# Reading an antibody interface on a DUF6318 domain

Let's start with the surface we are covering. It belongs to a DUF6318 domain-containing protein from Arthrobacter, and it consists of several strands and their adjoining loops, mixing aromatic and aliphatic side chains with charged ones. Our binder is an antibody Fv. Every structure and every verdict on binding here comes from computation rather than from experiment.

The target: MPKDASLKSQQGLEAFIPYWFETVSYAYETGDLEKIKSITSPECALCNAVFEDISSWTVEERWIVGGKLQVTKIEDRYVQTTSGGYAPYIFFSQEPLSYYSSGSLEGESDGIAEPTLWIPEVHYRAGAWHMVDLARPEGAKE

The starting antibody: VH: EVQLEQSGAELMKPGASVKISCKATGYTSTNSLIEWIKQRPGHSLEWIGEIFPKRGVIYYNEKVKGKVTFTADASSNTAYMQLSSLTSEDSAVYYCARGKDGYDYWGQGTTLTVSS VL: DIELTQSPATLSVTPGDSVSLSCRASQSVSNYLHWYQQKSHESPRLLIKYAKTLASGIPSRFSGSGSGTDFTLSINSVETEDFGVYFCQQRYSIPSTFGGGTKLDIK

Backbone model:
Amino acid sequence: MPKDASLKSQQGLEAFIPYWFETVSYAYETGDLEKIKSITSPECALCNAVFEDISSWTVEERWIVGGKLQVTKIEDRYVQTTSGGYAPYIFFSQEPLSYYSSGSLEGESDGIAEPTLWIPEVHYRAGAWHMVDLARPEGAKE
Amino acid sequence: EVQLEQSGAELMKPGASVKISCKATGYTSTNSLIEWIKQRPGHSLEWIGEIFPKRGVIYYNEKVKGKVTFTADASSNTAYMQLSSLTSEDSAVYYCARGKDGYDYWGQGTTLTVSS
Amino acid sequence: DIELTQSPATLSVTPGDSVSLSCRASQSVSNYLHWYQQKSHESPRLLIKYAKTLASGIPSRFSGSGSGTDFTLSINSVETEDFGVYFCQQRYSIPSTFGGGTKLDIK
Repeated sequence: MPKDASLKSQQGLEAFIPYWFETVSYAYETGDLEKIKSITSPECALCNAVFEDISSWTVEERWIVGGKLQVTKIEDRYVQTTSGGYAPYIFFSQEPLSYYSSGSLEGESDGIAEPTLWIPEVHYRAGAWHMVDLARPEGAKE
Repeated sequence: EVQLEQSGAELMKPGASVKISCKATGYTSTNSLIEWIKQRPGHSLEWIGEIFPKRGVIYYNEKVKGKVTFTADASSNTAYMQLSSLTSEDSAVYYCARGKDGYDYWGQGTTLTVSS
Repeated sequence: DIELTQSPATLSVTPGDSVSLSCRASQSVSNYLHWYQQKSHESPRLLIKYAKTLASGIPSRFSGSGSGTDFTLSINSVETEDFGVYFCQQRYSIPSTFGGGTKLDIK
């Protein structure tokens, strides 16, 4: 974890965000969810769906290739939410994913090629930042 | 069907305040980014600001600091913009919009006329 | 604030002509540049998102190109319903800003 990401400040929050996404990428690469779960609230529904996808696939002789997440932009004014956290505007991309079983390609996902706006809820708890919610502003149902 | 319906035209005196409403149907507006835009006759579009009610986060254009206040009411699925201390410079059409990937839905506009 | 400069201010064409409208940003906005059409007495309508992607329901005669600071909206074979004012918008940085518009006139 970057040194600055432990600071309770705008600088700390903006260091935490890329680290969080790098840690998700590590979880895709290794199937190891320990680190990412330690910096993510169980309240984060999207996060839980991602962790379930990883854990349900990466058992036995199955693994995931790709899916690397990269933060391309943060727009942040360090303004508190009504829940007492922070909601920086973030944009990230994700490389395509390939799902393998015993060396055979079993499935694919396009990832996120075009970064769009995401507005998380991030809290500072017990000396560290935690991702509490990750969501896009809603459009029409899809 | 997604739809944004704004309150009707307003004729106001200088120094007064006005509150413009923007009611969403066909989606839950508290989970979306709600944009407010001003258009004076003969001028371009001017971004006033935005509110994301889910987070309670609001950004105002610095040019309108102290002039506008955004609120949202989840129970009525309605966002509001209040303009205070009205002057003739506030005479314009005001739009609300949904701030997804670009502004894909716009309200019909609310015409505000501030008489001198 | 990121300033968007649109040119030309007015463009007079005959239906069937092909045209290009320019939007230049004072600093890079990456691909966070959107295009809107506004007809007289109507709300703006989203045409192009992220510089190049056609919005839902928009005819294929519209296209967008560019990134960074220089952007172009192209209309291949202008139709009578295309006359109106076109605006570019950046959503790269707060405050979001719009260009001054290009009026597309008949003749």

Numbering runs sequentially along each chain. Antibody residues are marked heavy-chain or light-chain, and all others belong to the target. We compare each trial with the reference, the best design so far, which is replaced only when a trial improves on it.

## 1. Heavy-chain R55H and light-chain Y32V

With heavy-chain R55H and light-chain Y32V together, predicted affinity decreases sharply. In the reference, heavy-chain Arg55 of CDR-H2 lies against Ala87, Ile119, Pro120 and Glu121, forms a salt bridge with Asp133, and hydrogen-bonds to the target's backbone. Light-chain Tyr32 of CDR-L1 rests on Lys73 and Phe91. Both replacements are shorter, but the mutant cannot be placed reliably, so we cannot say which contacts fail.

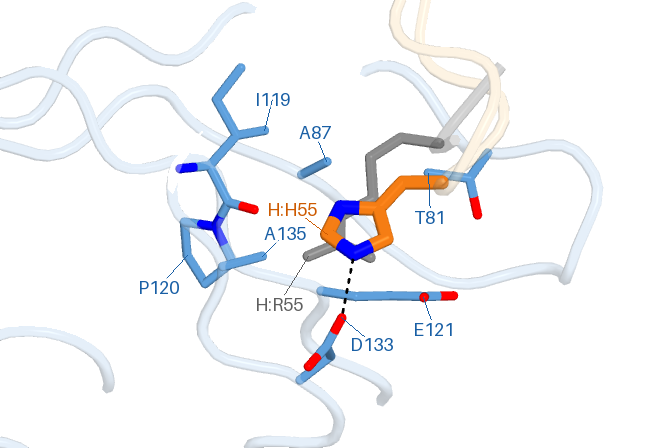
Heavy-chain R55H near Ile119, Glu121 and Asp133, with the old side chain gray, the new one orange and target residues blue. Throughout, dashed lines are the polar contacts of just the one model drawn; only those that persist from model to model count as bonds in the text.

## 2. Heavy-chain R55K and light-chain Y32F

Now try gentler substitutions, heavy-chain R55K and light-chain Y32F. Predicted affinity again decreases steeply. The phenylalanine keeps the tyrosine's contacts and adds Pro115. The lysine makes salt bridges with Glu121 and Asp133, but loses the packing and backbone hydrogen bonds at Ile119 and Pro120. Positive charge alone may be insufficient here, though the pairing prevents firm blame.

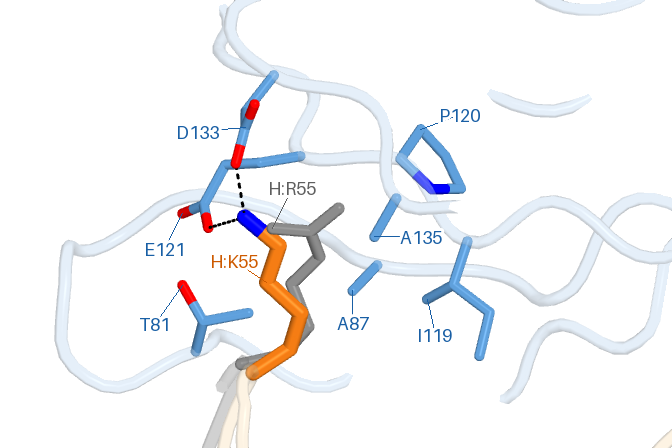
Heavy-chain R55K beside Ala87, Glu121 and Asp133.

## 3. Heavy-chain V57I

Heavy-chain V57I increases predicted affinity and becomes the reference. In CDR-H2, valine only grazes Thr81 and Ala87, while isoleucine settles against Thr81 and Tyr89. Heavy-chain Leu33 also picks up Ile119. The extra carbon plausibly fills a small gap.

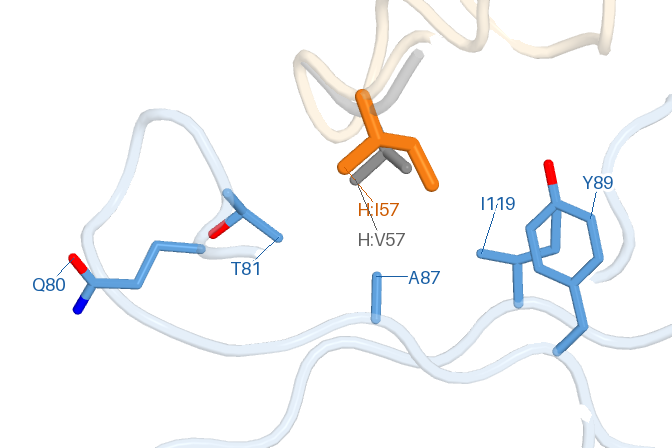
Heavy-chain V57I with Thr81, Ala87 and Tyr89.

## 4. Heavy-chain F52S and light-chain Y50W

Predicted affinity decreases when we combine heavy-chain F52S and light-chain Y50W. In CDR-L2, tryptophan gains packing on Phe91, Glu114 and Pro115, plus a hydrogen bond to the Pro115 backbone. In CDR-H2, however, serine hardly reaches Ile119, where phenylalanine covers both Ile119 and Pro137. Losing that nonpolar cover is the likelier cost.

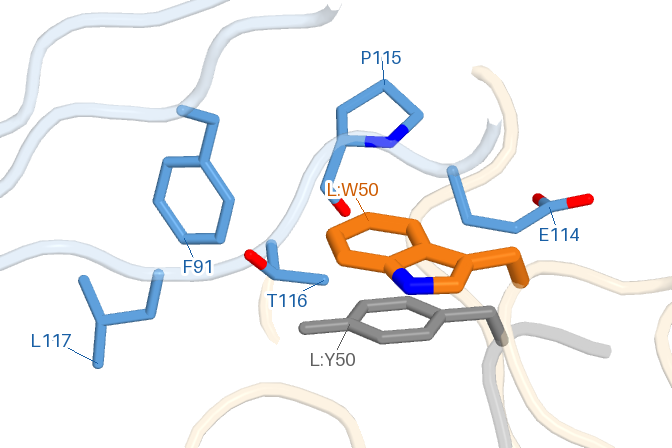
Light-chain Y50W next to Phe91, Glu114 and Pro115.

## 5. Heavy-chain R55Y

Heavy-chain R55Y leaves predicted affinity about the same, so we keep arginine. Tyrosine gives up the salt bridges, yet still spans Thr81, Ile119, Pro120 and Glu121 and hydrogen-bonds to Asp133. This suggests that a long, flat side chain with a polar tip can do the job without a charge.

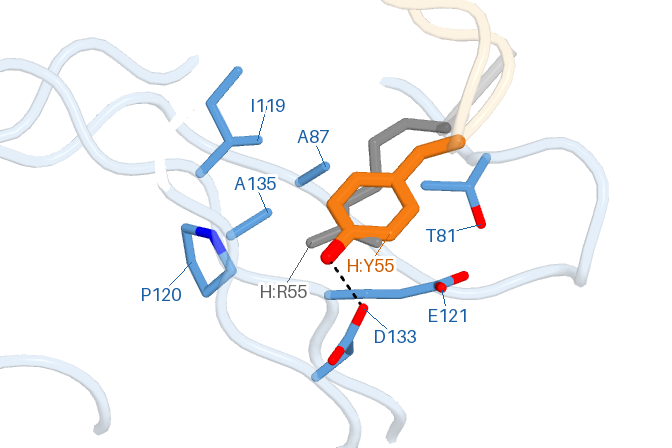
Heavy-chain R55Y among Ile119, Pro120, Glu121 and Asp133.

## 6. Heavy-chain D101E and light-chain I94M

Pair heavy-chain D101E with light-chain I94M, and predicted affinity increases. Both enter the reference. In CDR-H3, aspartate only brushes Thr116 and Leu117, whereas the longer glutamate hydrogen-bonds to Thr116 and the Leu117 backbone. In CDR-L3, methionine lies against Arg77, where isoleucine meets Glu75. The added reach in CDR-H3 is an appealing explanation, but we cannot divide the credit.

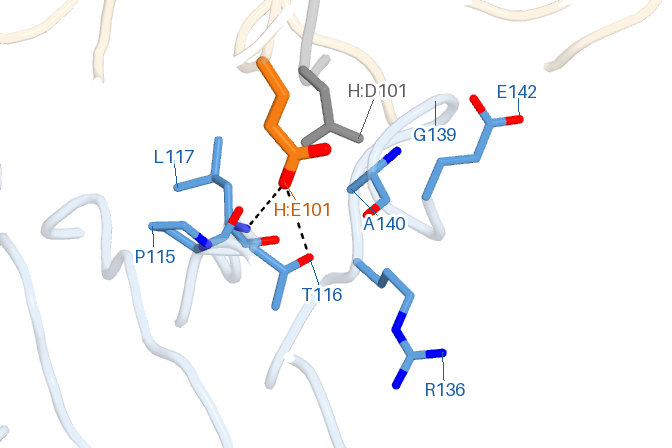
Heavy-chain D101E near Thr116 and Leu117.

## 7. Heavy-chain K100G

Next is heavy-chain K100G, and predicted affinity increases, so we carry it forward. This CDR-H3 lysine has no lasting target contact, and glycine scarcely touches Phe91 and Leu117. Elsewhere, heavy-chain Ile57 regains Tyr89, light-chain Arg91 meets Phe91, and heavy-chain Glu50 lets go of Tyr89. Removing the side chain may help the loops settle, but the local contacts don't explain the gain.

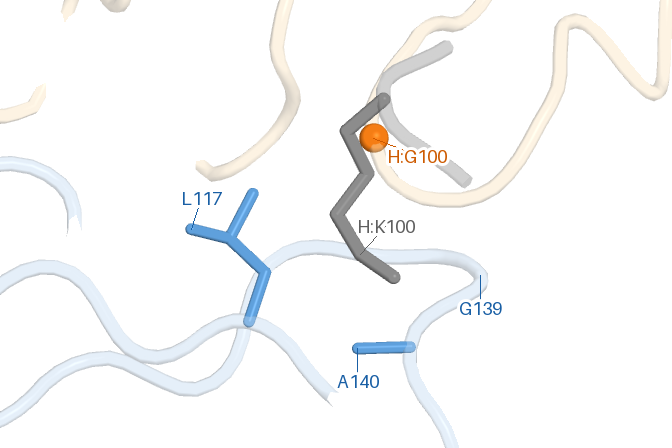
Heavy-chain K100G with Leu117, Gly139 and Ala140.

## 8. Heavy-chain I57V and E101W

Heavy-chain I57V and E101W together make little difference to predicted affinity, and neither stays. Valine keeps Thr81 but drops Val79, Ala87 and Tyr89. Tryptophan exchanges glutamate's hydrogen bonds for packing on Tyr89, Phe91 and Leu117. These effects could cancel, or both could be small.

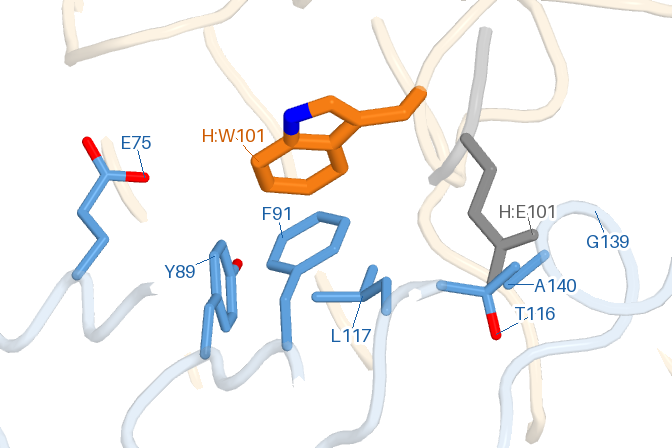
Heavy-chain E101W beside Tyr89, Phe91 and Leu117.

## 9. Light-chain Y50W

On its own, light-chain Y50W holds predicted affinity roughly level, and the reference stands. Here tyrosine already touches Glu114 and Pro115, so tryptophan adds Phe91 while losing a hydrogen bond to the Pro115 backbone. That even trade points toward heavy-chain F52S as the problem in trial 4, although the background has changed.

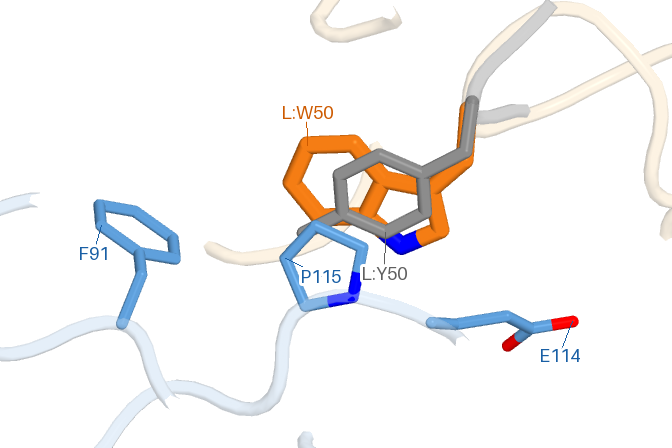
Light-chain Y50W with Phe91, Glu114 and Pro115.

## 10. Light-chain T53R and Y92D

Light-chain T53R and Y92D bring a decrease in predicted affinity. In CDR-L2, arginine still touches Glu114 but lacks threonine's hydrogen bond to it. In CDR-L3, aspartate keeps the backbone hydrogen bond to Lys73 and swaps aromatic packing for a salt bridge. Water competes for surface charges, so that bridge may not repay what the pair loses.

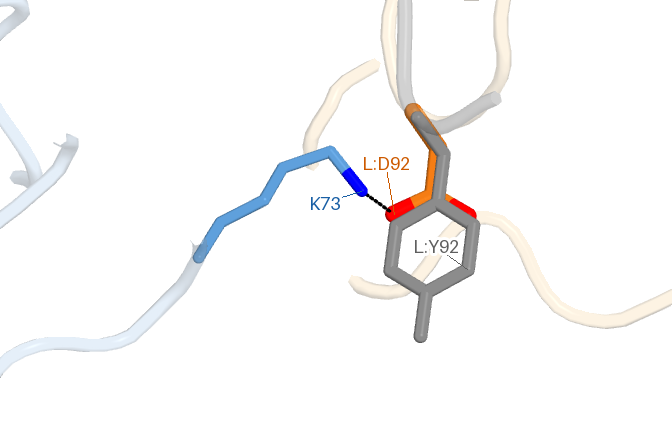
Light-chain Y92D next to Lys73.

## 11. Heavy-chain L33F and R55K

For heavy-chain L33F with R55K, the decrease in predicted affinity is large. In CDR-H1, phenylalanine adds Pro137 to leucine's contacts with Tyr89 and Ile119, but the lysine retains only the Asp133 salt bridge. The antibody shifts, and heavy-chain Asn31 loses its hydrogen bonds to Arg136 and Glu138. Lysine is the common suspect with trial 2, though the bulkier ring could contribute.

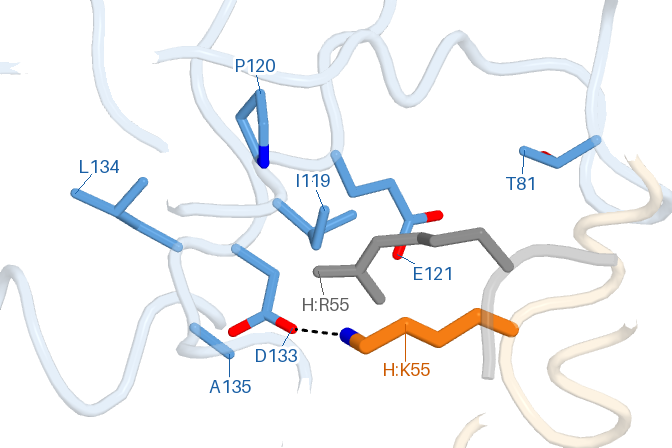
Heavy-chain R55K near Ile119, Glu121 and Asp133.

## 12. Light-chain Y32R

Predicted affinity decreases with light-chain Y32R. The tyrosine hydrogen-bonds to Thr72 and covers Lys73, Phe91 and Pro115. Arginine keeps Phe91 and bonds to the Pro115 backbone, but leaves Thr72 and Lys73. A ring probably suits this patch better than another positive charge near Lys73.

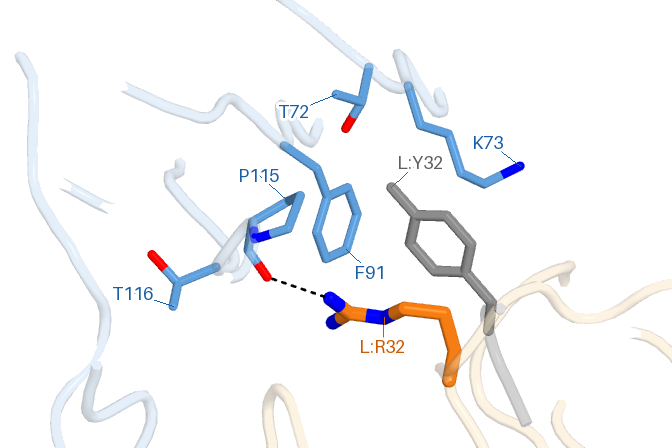
Light-chain Y32R among Thr72, Lys73, Phe91 and Pro115.

## 13. Heavy-chain E101W

Take heavy-chain E101W alone, and predicted affinity is essentially unchanged, so glutamate stays. Packing on Tyr89, Phe91 and Leu117 again replaces the hydrogen bonds, apparently as a fair exchange. Comparing with trial 8, heavy-chain I57V also seems to cost little alongside this tryptophan.

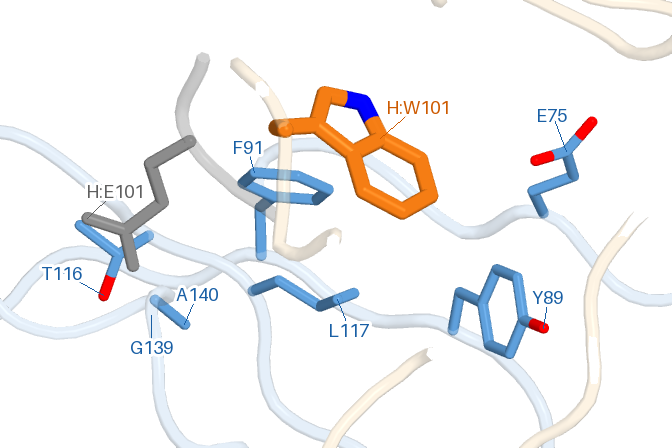
Heavy-chain E101W with Tyr89, Phe91, Thr116 and Leu117.

## 14. Heavy-chain G99Q

Heavy-chain G99Q decreases predicted affinity. In CDR-H3, glycine only skims Glu138, and glutamine adds just a faint touch on Leu117. Meanwhile heavy-chain Glu101 sits close to the like-charged Glu114, heavy-chain Phe52 loses Ala135, and heavy-chain Ile57 loses Tyr89. The added bulk may disturb the loop while offering little in return.

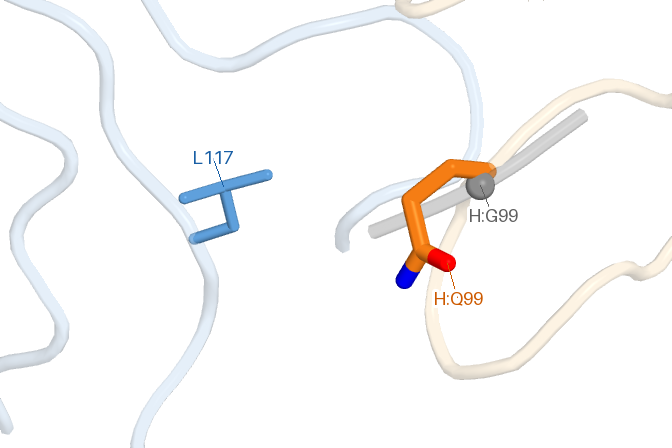
Heavy-chain G99Q beside Leu117.

## 15. Heavy-chain R55T

With heavy-chain R55T, predicted affinity decreases dramatically. Threonine keeps Thr81, Ala87 and the backbone hydrogen bond with Thr82, but loses everything at Ile119, Pro120, Glu121 and Asp133. With no second mutation involved, this is our clearest evidence that the position needs to reach across that stretch, as arginine and tyrosine do.

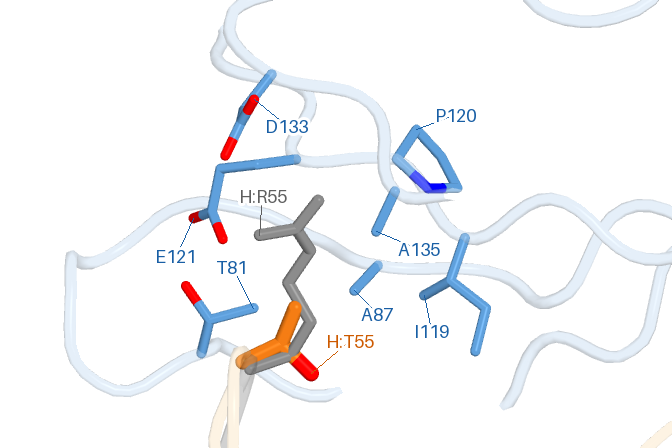
Heavy-chain R55T with Thr81, Ala87, Ile119 and Asp133.

## 16. Light-chain M94G

Light-chain M94G barely moves predicted affinity, and we keep methionine. Glycine abandons the packing on Glu75 and Arg77, so those contacts appear dispensable. This hints, without proving it, that heavy-chain D101E supplies the gain in trial 6.

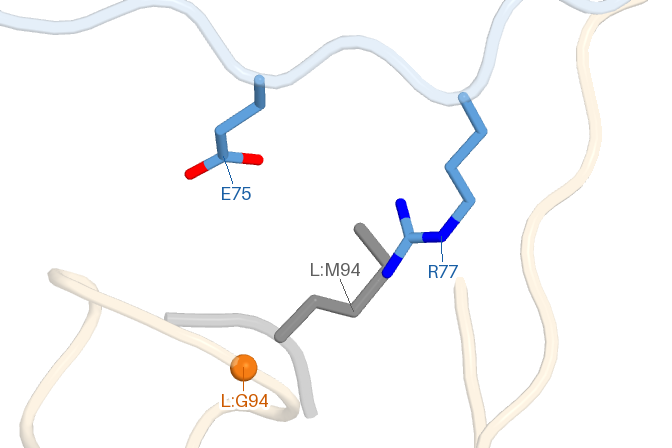
Light-chain M94G near Glu75 and Arg77.

## What this target wants

The best design comes from trial 7 and carries heavy-chain V57I, K100G and D101E with light-chain I94M. Its predicted affinity is far above the start, and its interface is modelled with confidence.

The final antibody: VH: EVQLEQSGAELMKPGASVKISCKATGYTSTNSLIEWIKQRPGHSLEWIGEIFPKRGIIYYNEKVKGKVTFTADASSNTAYMQLSSLTSEDSAVYYCARGGEGYDYWGQGTTLTVSS VL: DIELTQSPATLSVTPGDSVSLSCRASQSVSNYLHWYQQKSHESPRLLIKYAKTLASGIPSRFSGSGSGTDFTLSINSVETEDFGVYFCQQRYSMPSTFGGGTKLDIK

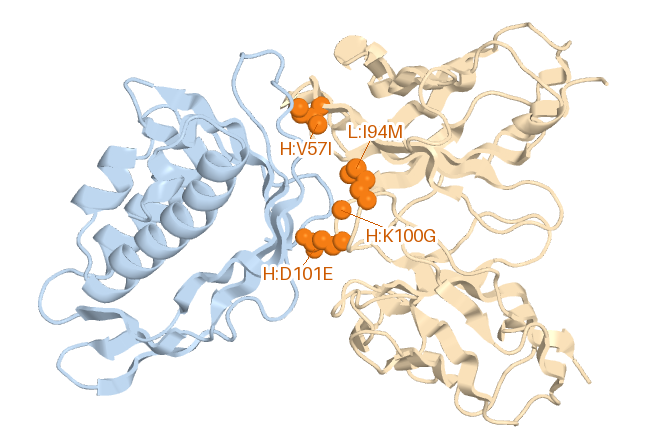
The final complex, with the target pale blue, the binder pale orange and side chains that differ from the start as orange spheres.

Above all, the predictions favor a long, flat side chain with a polar tip at heavy-chain 55, arginine or tyrosine, running from Ile119 and Pro120 to Asp133. Around it, they favor nonpolar cover, with heavy-chain Phe52 over Ile119 and Pro137 and, less decisively, heavy-chain Ile57 against Thr81 and Tyr89.

In CDR-H3, they favor glycine at heavy-chain 99 and 100, followed by glutamate for hydrogen bonds or tryptophan for packing at 101. Light-chain 32 fares better with tyrosine than arginine, light-chain 50 accepts tyrosine or tryptophan, and light-chain 94 is forgiving.

Designs fare poorly in these predictions when they shorten heavy-chain 55 or rely on charge alone there, add bulk at heavy-chain 99, or trade aromatic packing for a small polar or charged group, though several of those warnings rest on paired mutations.